# Antibody variants against the tetracenomycin acyl carrier protein

The target is the tetracenomycin polyketide synthase acyl carrier protein from Streptomyces: MPQIGLPRLVEIIRECAGDPDERDLDGDILDVTYQDLGYDSIALLEISAKLEQDLGVSIPGEELKTPRHTLHLVNTETAGEVA

The starting binder is an antibody Fv: VH: EVQLVQSGAEVKKPGSSVKVSCKASGGSISNSVISWVRQAPGQGLEWMGAIVPPNGNTNYAQKFQGRVTITADESTSTAYMELSSLRSEDTAVYYCARDPNYVFSLDYWGQGTLVTVSS VL: NFMLTQPHSVSESPGKTVTISCTRSSGSGRSLYVQWYQQRPGSAPTTVIYENGKRFSGVPDRFSGSIDSSSNSASLTISGLKTEDEADYYCQSEDSISSAVVFGGGTKLTVL

Predicted complex (target, then binder):
Amino acid sequence: MPQIGLPRLVEIIRECAGDPDERDLDGDILDVTYQDLGYDSIALLEISAKLEQDLGVSIPGEELKTPRHTLHLVNTETAGEVA
Amino acid sequence: EVQLVQSGAEVKKPGSSVKVSCKASGGSISNSVISWVRQAPGQGLEWMGAIVPPNGNTNYAQKFQGRVTITADESTSTAYMELSSLRSEDTAVYYCARDPNYVFSLDYWGQGTLVTVSS
Amino acid sequence: NFMLTQPHSVSESPGKTVTISCTRSSGSGRSLYVQWYQQRPGSAPTTVIYENGKRFSGVPDRFSGSIDSSSNSASLTISGLKTEDEADYYCQSEDSISSAVVFGGGTKLTVL
Repeated sequence: MPQIGLPRLVEIIRECAGDPDERDLDGDILDVTYQDLGYDSIALLEISAKLEQDLGVSIPGEELKTPRHTLHLVNTETAGEVA
Repeated sequence: EVQLVQSGAEVKKPGSSVKVSCKASGGSISNSVISWVRQAPGQGLEWMGAIVPPNGNTNYAQKFQGRVTITADESTSTAYMELSSLRSEDTAVYYCARDPNYVFSLDYWGQGTLVTVSS
Repeated sequence: NFMLTQPHSVSESPGKTVTISCTRSSGSGRSLYVQWYQQRPGSAPTTVIYENGKRFSGVPDRFSGSIDSSSNSASLTISGLKTEDEADYYCQSEDSISSAVVFGGGTKLTVL
């Protein structure tokens, strides 16, 4: 699986959880927590499921912290590593 | 601070291969993506591909797919780029560069390795 | 796939301000995430601006970066120009479809 960057992650988030009310996803968000972006635990479960569907990586919703942290996890795991 | 030190200049014949090394000092490559970028004389920067050393995943620019191989040896903190079936158009300076945040943003660059392909 | 277009050259006098543009050929409505690199003659590139507008360590505050999503573009602005700023400048972004790094064609800055 090729490395992904912030633009791809933002597309995934928008597709499953929409835009947040309080922050612009096109802004400086790499180190903003998903909670501070305005996503609740249900949104994080949806993002987690979409990441697994699209990228084949299994990251529990409660382990999603910031976009930078998510990109690190996704880009350092092997496709299908969930096994 | 990490320094990327590359292997020395090479002169190659058409049809041969070249393997350029990029050694990280003052740190490890296991925390970074390593990209390879080349620059032909008088031309701009051209991305060739990258490796994620912890899992060995590579991504290659379409132009170089099938001719480029990027590898890493974490035990020596060294990444390698091998380009095969060399042509005169491959004469360029080859750079390695580091993406420490996994976000396609390069922070430190190696000094460059001139590869000259001539008969 | 998209391209990043930069002016081939720009020039300006010492002490003045210059702006170098970087325009994405497609991807309207997609996140724009741009870095800027400086390359002096005979040297490797060095990072000036990352994450759209953050200055890399050691870069003077007269260098600034910005994006304009409505025009699908990024800008590098250098105020108080010095002769040492004479260099080639490259913008860079990611193509999220191909997961490839894309560089602009480069801009030669001449300080007259």

Binder residues are labelled HC (heavy chain) or LC (light chain) and numbered sequentially along each chain, rather than by an antibody scheme. Residues without a chain label are the target's.

The site includes the target's N-terminal loop (Met1 to Gly5), the helix after it (Leu6 to Glu11), an acidic loop around Leu30, and the stretch from Arg68 to Thr78. The HC mainly meets the N-terminus and that last stretch, while the LC covers the early helix and the acidic loop.

All structures and outcomes here are computed rather than measured, so read every binding effect as a prediction. Each design is compared with the baseline, the best design so far.

## 1. HC Tyr102Arg

Q: HC Tyr102, in CDR-H3, rests against target His72, Asn75 and Thr76, and its backbone hydrogen-bonds to Asn75. Does Tyr102Arg lose or gain predicted affinity?

A: It loses predicted affinity, and the baseline stands. The arginine cannot be placed with confidence. A flexible, charged side chain is probably a poor substitute for a broad ring lying against this helix.

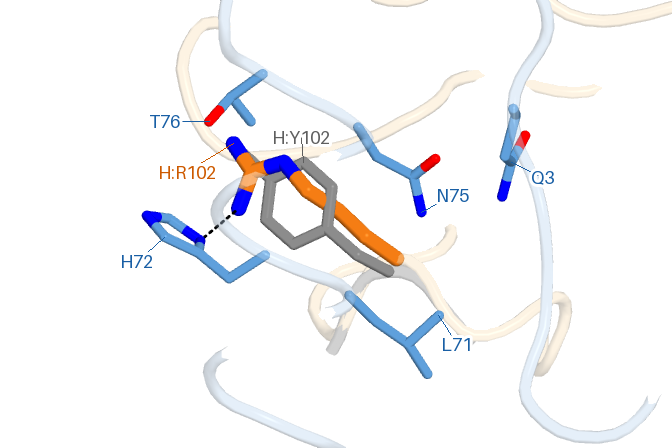
HC Tyr102Arg beside target His72, Asn75 and Thr76, with the old side chain gray, the new one orange and target residues blue. In every panel, a dashed line is a polar contact in that particular model; the text follows the consensus of the predictions, so the two can differ.

## 2. HC Asp99Glu

Q: HC Asp99, in CDR-H3, hydrogen-bonds to target Gln3. Would you classify Asp99Glu as enhancing, reducing or neutral for predicted affinity?

A: Neutral in the prediction, so the aspartate stays. The longer glutamate finds no stable contact, and HC Asn59 leaves Pro2. Meanwhile HC Val52 meets Gln3 and LC Ser31 meets Val10, which may offset the losses.

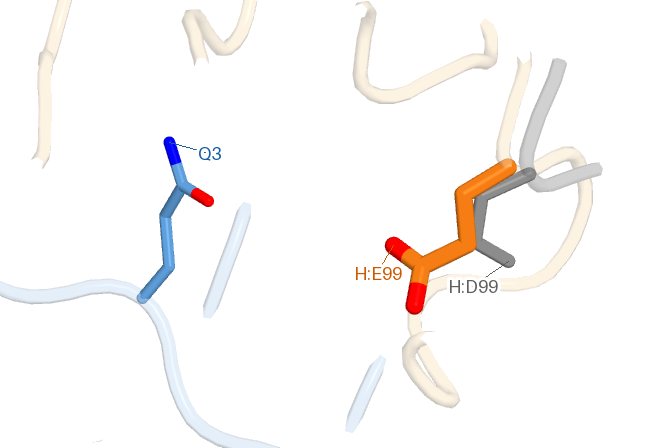
HC Asp99Glu beside target Gln3.

## 3. HC Asn57Phe

Q: HC Asn57, in CDR-H2, only grazes target Met1 and Glu77. How is Asn57Phe expected to affect recognition of the target?

A: Predicted recognition suffers, and the change is dropped. The phenylalanine has no reliable modelled position, so contacts cannot explain the result. A bulky ring may suit this spot less well than a small polar amide.

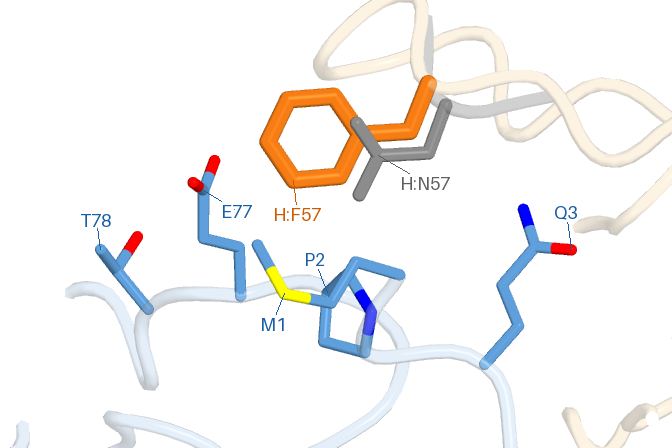
HC Asn57Phe near target Met1, Pro2, Gln3, Glu77 and Thr78.

## 4. LC Ser31Leu

Q: LC Ser31, in CDR-L1, touches target Pro7 and hydrogen-bonds to Asp26. Does Ser31Leu lose or gain modelled affinity?

A: Neither gain nor loss is predicted, and the serine stays. The leucine holds no lasting contact, but neighbouring LC Leu32 now meets Pro7 and Asp26, and LC Arg30 moves its salt bridge from Glu11 to Asp26. The loop seems to trade one arrangement for another of similar worth.

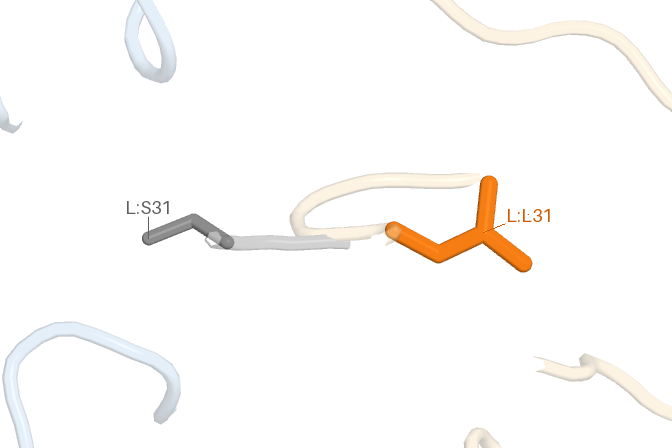
LC Ser31Leu, with the old binder laid onto the new pose and no target residue close enough to draw.

## 5. HC Val33Ala

Q: HC Val33, in CDR-H1, sits against target Gln3. Is Val33Ala predicted to be affinity-enhancing, affinity-reducing or neutral?

A: Strongly affinity-enhancing in the prediction, and this design becomes the baseline. The alanine only brushes Gln3, while HC Asn59 gains a hydrogen bond to the Gln3 backbone. LC Ser31 picks up Val10 and gives up its bond to Asp26. The branched valine probably crowds Gln3, whereas a methyl group lets the target's N-terminal loop settle in.

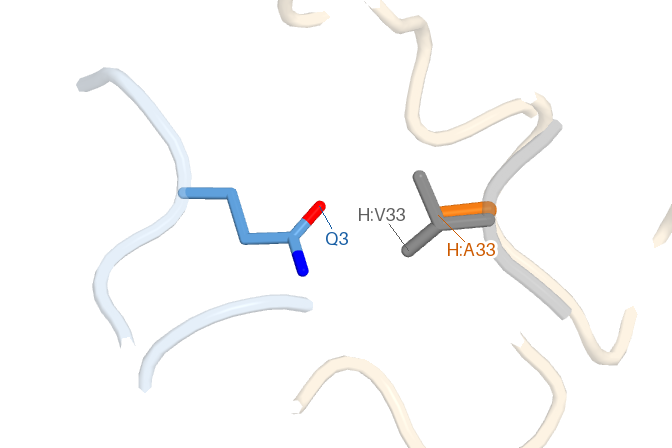
HC Val33Ala beside target Gln3.

## 6. HC Asn57Tyr

Q: In this baseline, HC Asn57 lies against target Met1 and hydrogen-bonds to its backbone. What does Asn57Tyr do to modelled recognition?

A: Modelled recognition suffers, so the asparagine stays. The tyrosine keeps the same Met1 contacts, and the only addition is a distant like-charge approach between LC Glu51 and Asp28. Local contacts do not explain the loss, though the phenylalanine result also suggests that aromatic bulk fits poorly here.

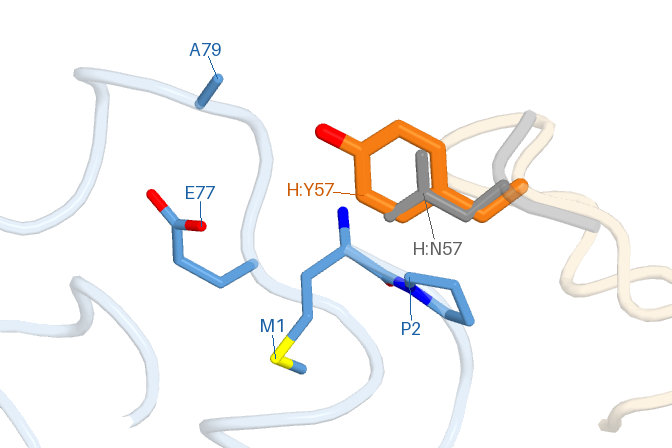
HC Asn57Tyr near target Met1, Pro2, Glu77 and Ala79.

## 7. HC Ala33Ile

Q: HC Ala33 makes only glancing contact with target Gln3. Is Ala33Ile expected to lose or gain affinity?

A: It is predicted to lose affinity, and the alanine is kept. The isoleucine makes no consistent contact. Hydrogen bonds vanish from HC Asn57 to Met1 and from HC Asn59 and HC Asp99 to Gln3, while others form from HC Asn55 to Thr76 and HC Asn57 to Gln3. Like valine, branched isoleucine probably takes up room that the target's loop needs.

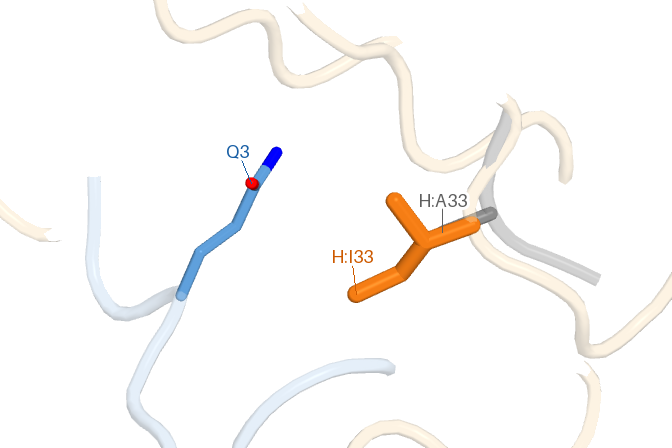
HC Ala33Ile beside target Gln3.

## 8. LC Glu51Trp

Q: LC Glu51, in CDR-L2, touches target Leu30 and forms a salt bridge with Arg68, but also lies near the like-charged Asp31. How would you classify Glu51Trp for predicted affinity: enhancing, reducing or neutral?

A: Sharply reducing in the prediction, so the baseline stands. The tryptophan lies against Asp28 and Leu30 but cannot form the salt bridge. HC Tyr102 loses its backbone bonds to Gln3 and Asn75, and LC Ser31 leaves Pro7. New hydrogen bonds, from HC Asn101 to Arg68 and from LC Ser31 to Arg14 and Asp26, do not compensate. Lost charge and added bulk likely disturb the fit across both chains.

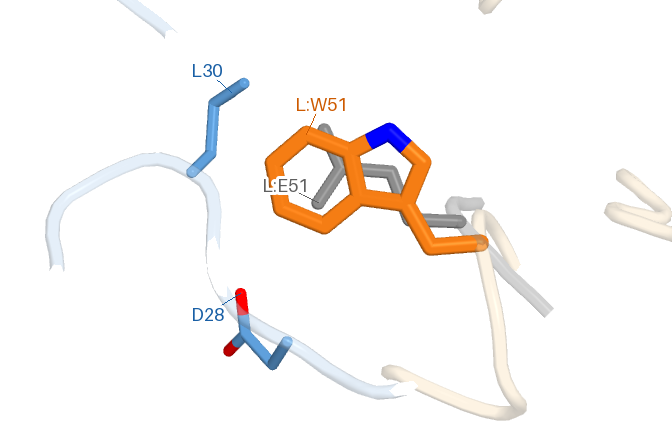
LC Glu51Trp near target Asp28 and Leu30, with the old binder laid onto the new pose.

## 9. HC Asn101Arg

Q: HC Asn101, in CDR-H3, just reaches target Arg68. How does Asn101Arg affect predicted recognition?

A: Predicted recognition suffers, and the change is set aside. The new arginine puts its positive charge close to that of Arg68, making repulsion the likely cause.

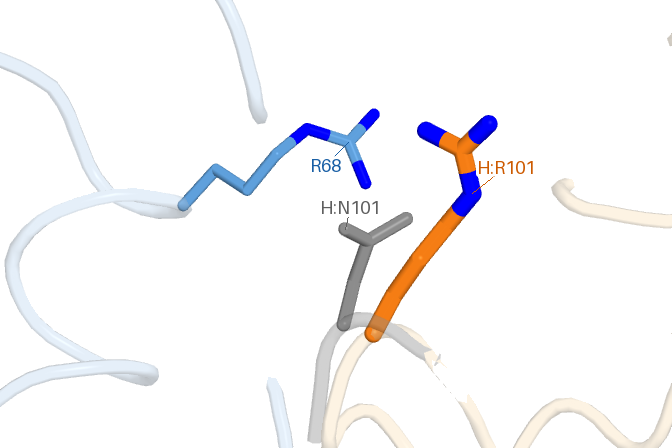
HC Asn101Arg beside target Arg68.

## 10. LC Ser31Thr

Q: LC Ser31 now touches target Pro7 and Val10. Does Ser31Thr lose or gain computed affinity?

A: Neither gain nor loss is computed, and the baseline is unchanged. The threonine touches Leu6 and Pro7, apparently exchanging one small hydrophobic contact for a similar one.

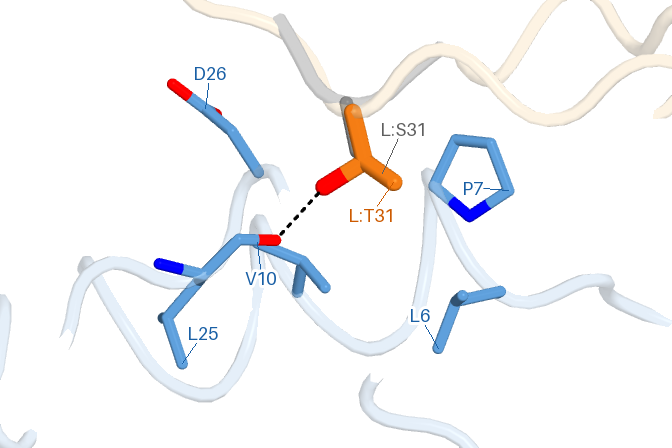
LC Ser31Thr near target Leu6, Pro7, Val10, Leu25 and Asp26.

## 11. LC Tyr33Leu

Q: LC Tyr33, in CDR-L1, covers target Leu6, Pro7 and Leu30. Would you expect Tyr33Leu to be affinity-enhancing, affinity-reducing or neutral?

A: It is predicted to enhance affinity, and it joins HC Val33Ala in the baseline. The leucine keeps Leu6 and Leu30 and lets go of Pro7. No added contact explains the gain, but a compact aliphatic side chain may fit this leucine patch better than a large ring with a polar hydroxyl.

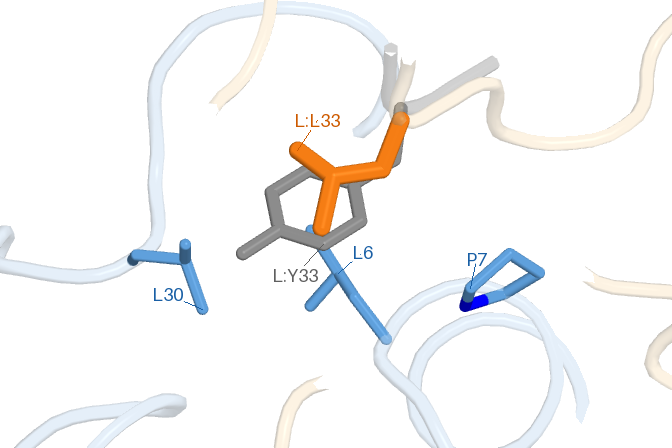
LC Tyr33Leu beside target Leu6, Pro7 and Leu30.

## 12. LC Ser31Leu

Q: With LC Leu33 in place, LC Ser31 still touches target Pro7 and Val10. What is the effect of Ser31Leu on modelled recognition?

A: Modelled recognition improves, and the change is carried into the baseline. The new leucine again has no stable contact of its own. Instead, LC Leu32 meets Pro7 and takes over Leu6 from LC Leu33, while HC Val52 meets Gln3.

The benefit thus appears indirect, through a rearranged CDR-L1. The same change is neutral in design 4, so context matters. The smaller LC Leu33 may make room for its neighbour, though the two backgrounds also differ at HC position 33.

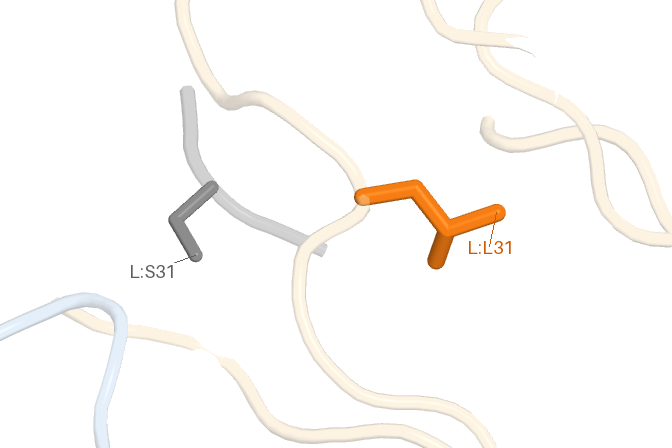
LC Ser31Leu, with the old binder overlaid on the new pose and no target residue near enough to show.

## 13. LC Ser99Gly

Q: LC Ser99, in CDR-L3, skims target Gln3 and Ile4. Does Ser99Gly lose or gain predicted affinity?

A: Neither is predicted, and the serine remains. The glycine makes no persistent contact, which suggests that this side chain contributes little in the current baseline.

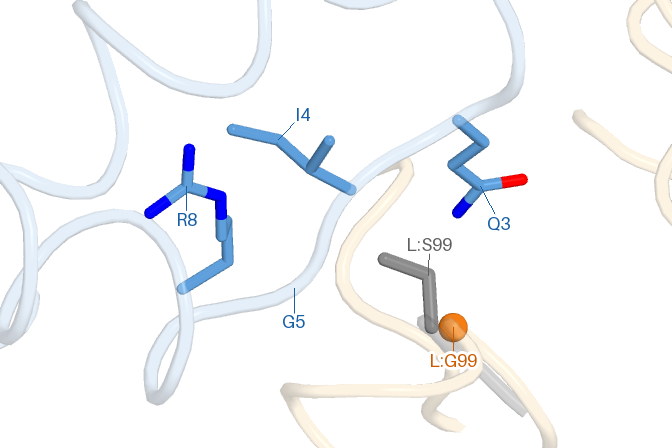
LC Ser99Gly near target Gln3, Ile4, Gly5 and Arg8.

## 14. HC Val52Tyr

Q: HC Val52, in CDR-H2, rests on target Gln3. Is Val52Tyr enhancing, reducing or neutral for computed affinity?

A: It greatly reduces computed affinity, so the valine stays. The tyrosine still touches Gln3, but HC Asn57 loses its bond to Met1, and HC Asn59 loses hold of Pro2 and the Gln3 backbone. LC Ser99 bonds to that backbone instead, and LC Leu33 regains Leu6. The large ring probably wedges the target's N-terminus away from CDR-H2.

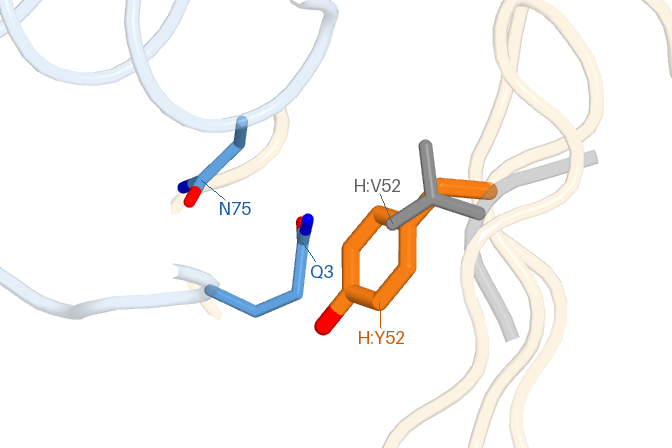
HC Val52Tyr beside target Gln3 and Asn75.

## 15. HC Asn59Trp

Q: HC Asn59, in CDR-H2, touches target Pro2 and hydrogen-bonds to the Gln3 backbone. How is Asn59Trp expected to affect recognition?

A: Predicted recognition suffers badly, and the baseline stands. The tryptophan leans on Gln3 without making the backbone bond, which passes to LC Ser99. HC Asn57 stops packing against Met1, and HC Asp99 and HC Tyr102 lose their bonds to Gln3. The indole seems too large for this close polar network.

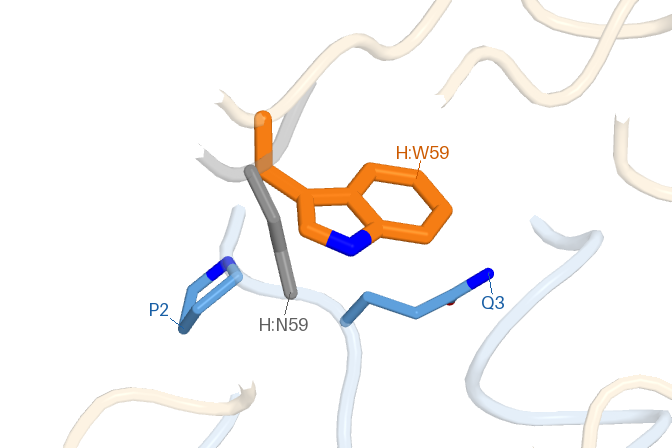
HC Asn59Trp beside target Pro2 and Gln3.

## The resulting design

Design 12 is the best overall, combining HC Val33Ala, LC Tyr33Leu and LC Ser31Leu. It is predicted to bind far better than the start, and its interface is modelled with confidence.

Its sequence is: VH: EVQLVQSGAEVKKPGSSVKVSCKASGGSISNSAISWVRQAPGQGLEWMGAIVPPNGNTNYAQKFQGRVTITADESTSTAYMELSSLRSEDTAVYYCARDPNYVFSLDYWGQGTLVTVSS VL: NFMLTQPHSVSESPGKTVTISCTRSSGSGRLLLVQWYQQRPGSAPTTVIYENGKRFSGVPDRFSGSIDSSSNSASLTISGLKTEDEADYYCQSEDSISSAVVFGGGTKLTVL

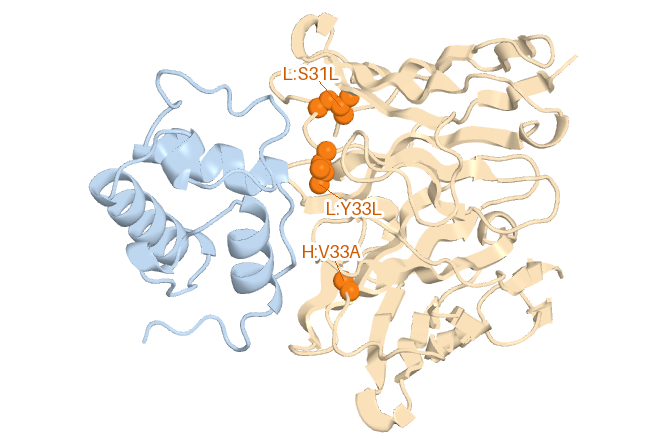
The whole final complex, with the target pale blue, the binder pale orange and the side chains that differ from the start as orange spheres.

## What this target wants from a binder

The predictions favor room and hydrogen-bond partners for the target's N-terminal loop, especially Gln3. That means a small alanine at HC 33, a modest valine at HC 52, and asparagines at HC 57 and 59 to bond to the target backbone. Every larger residue tried at these positions fares worse. HC Asp99 and HC Phe104 also meet this loop; the former tolerates glutamate, and the latter is untested.

Along the later helix, the predictions favor tyrosine at HC 102 against His72 and Thr76, and an acidic LC Glu51 paired with Arg68. They disfavor arginine at HC 101 or 102, and tryptophan in place of the salt bridge.

On the hydrophobic patch of Leu6, Pro7, Val10 and Leu30, they favor leucines in CDR-L1. LC Leu32 and LC Leu33 make the contacts, while LC Leu31 appears to help indirectly, a benefit seen only with the other retained changes in place.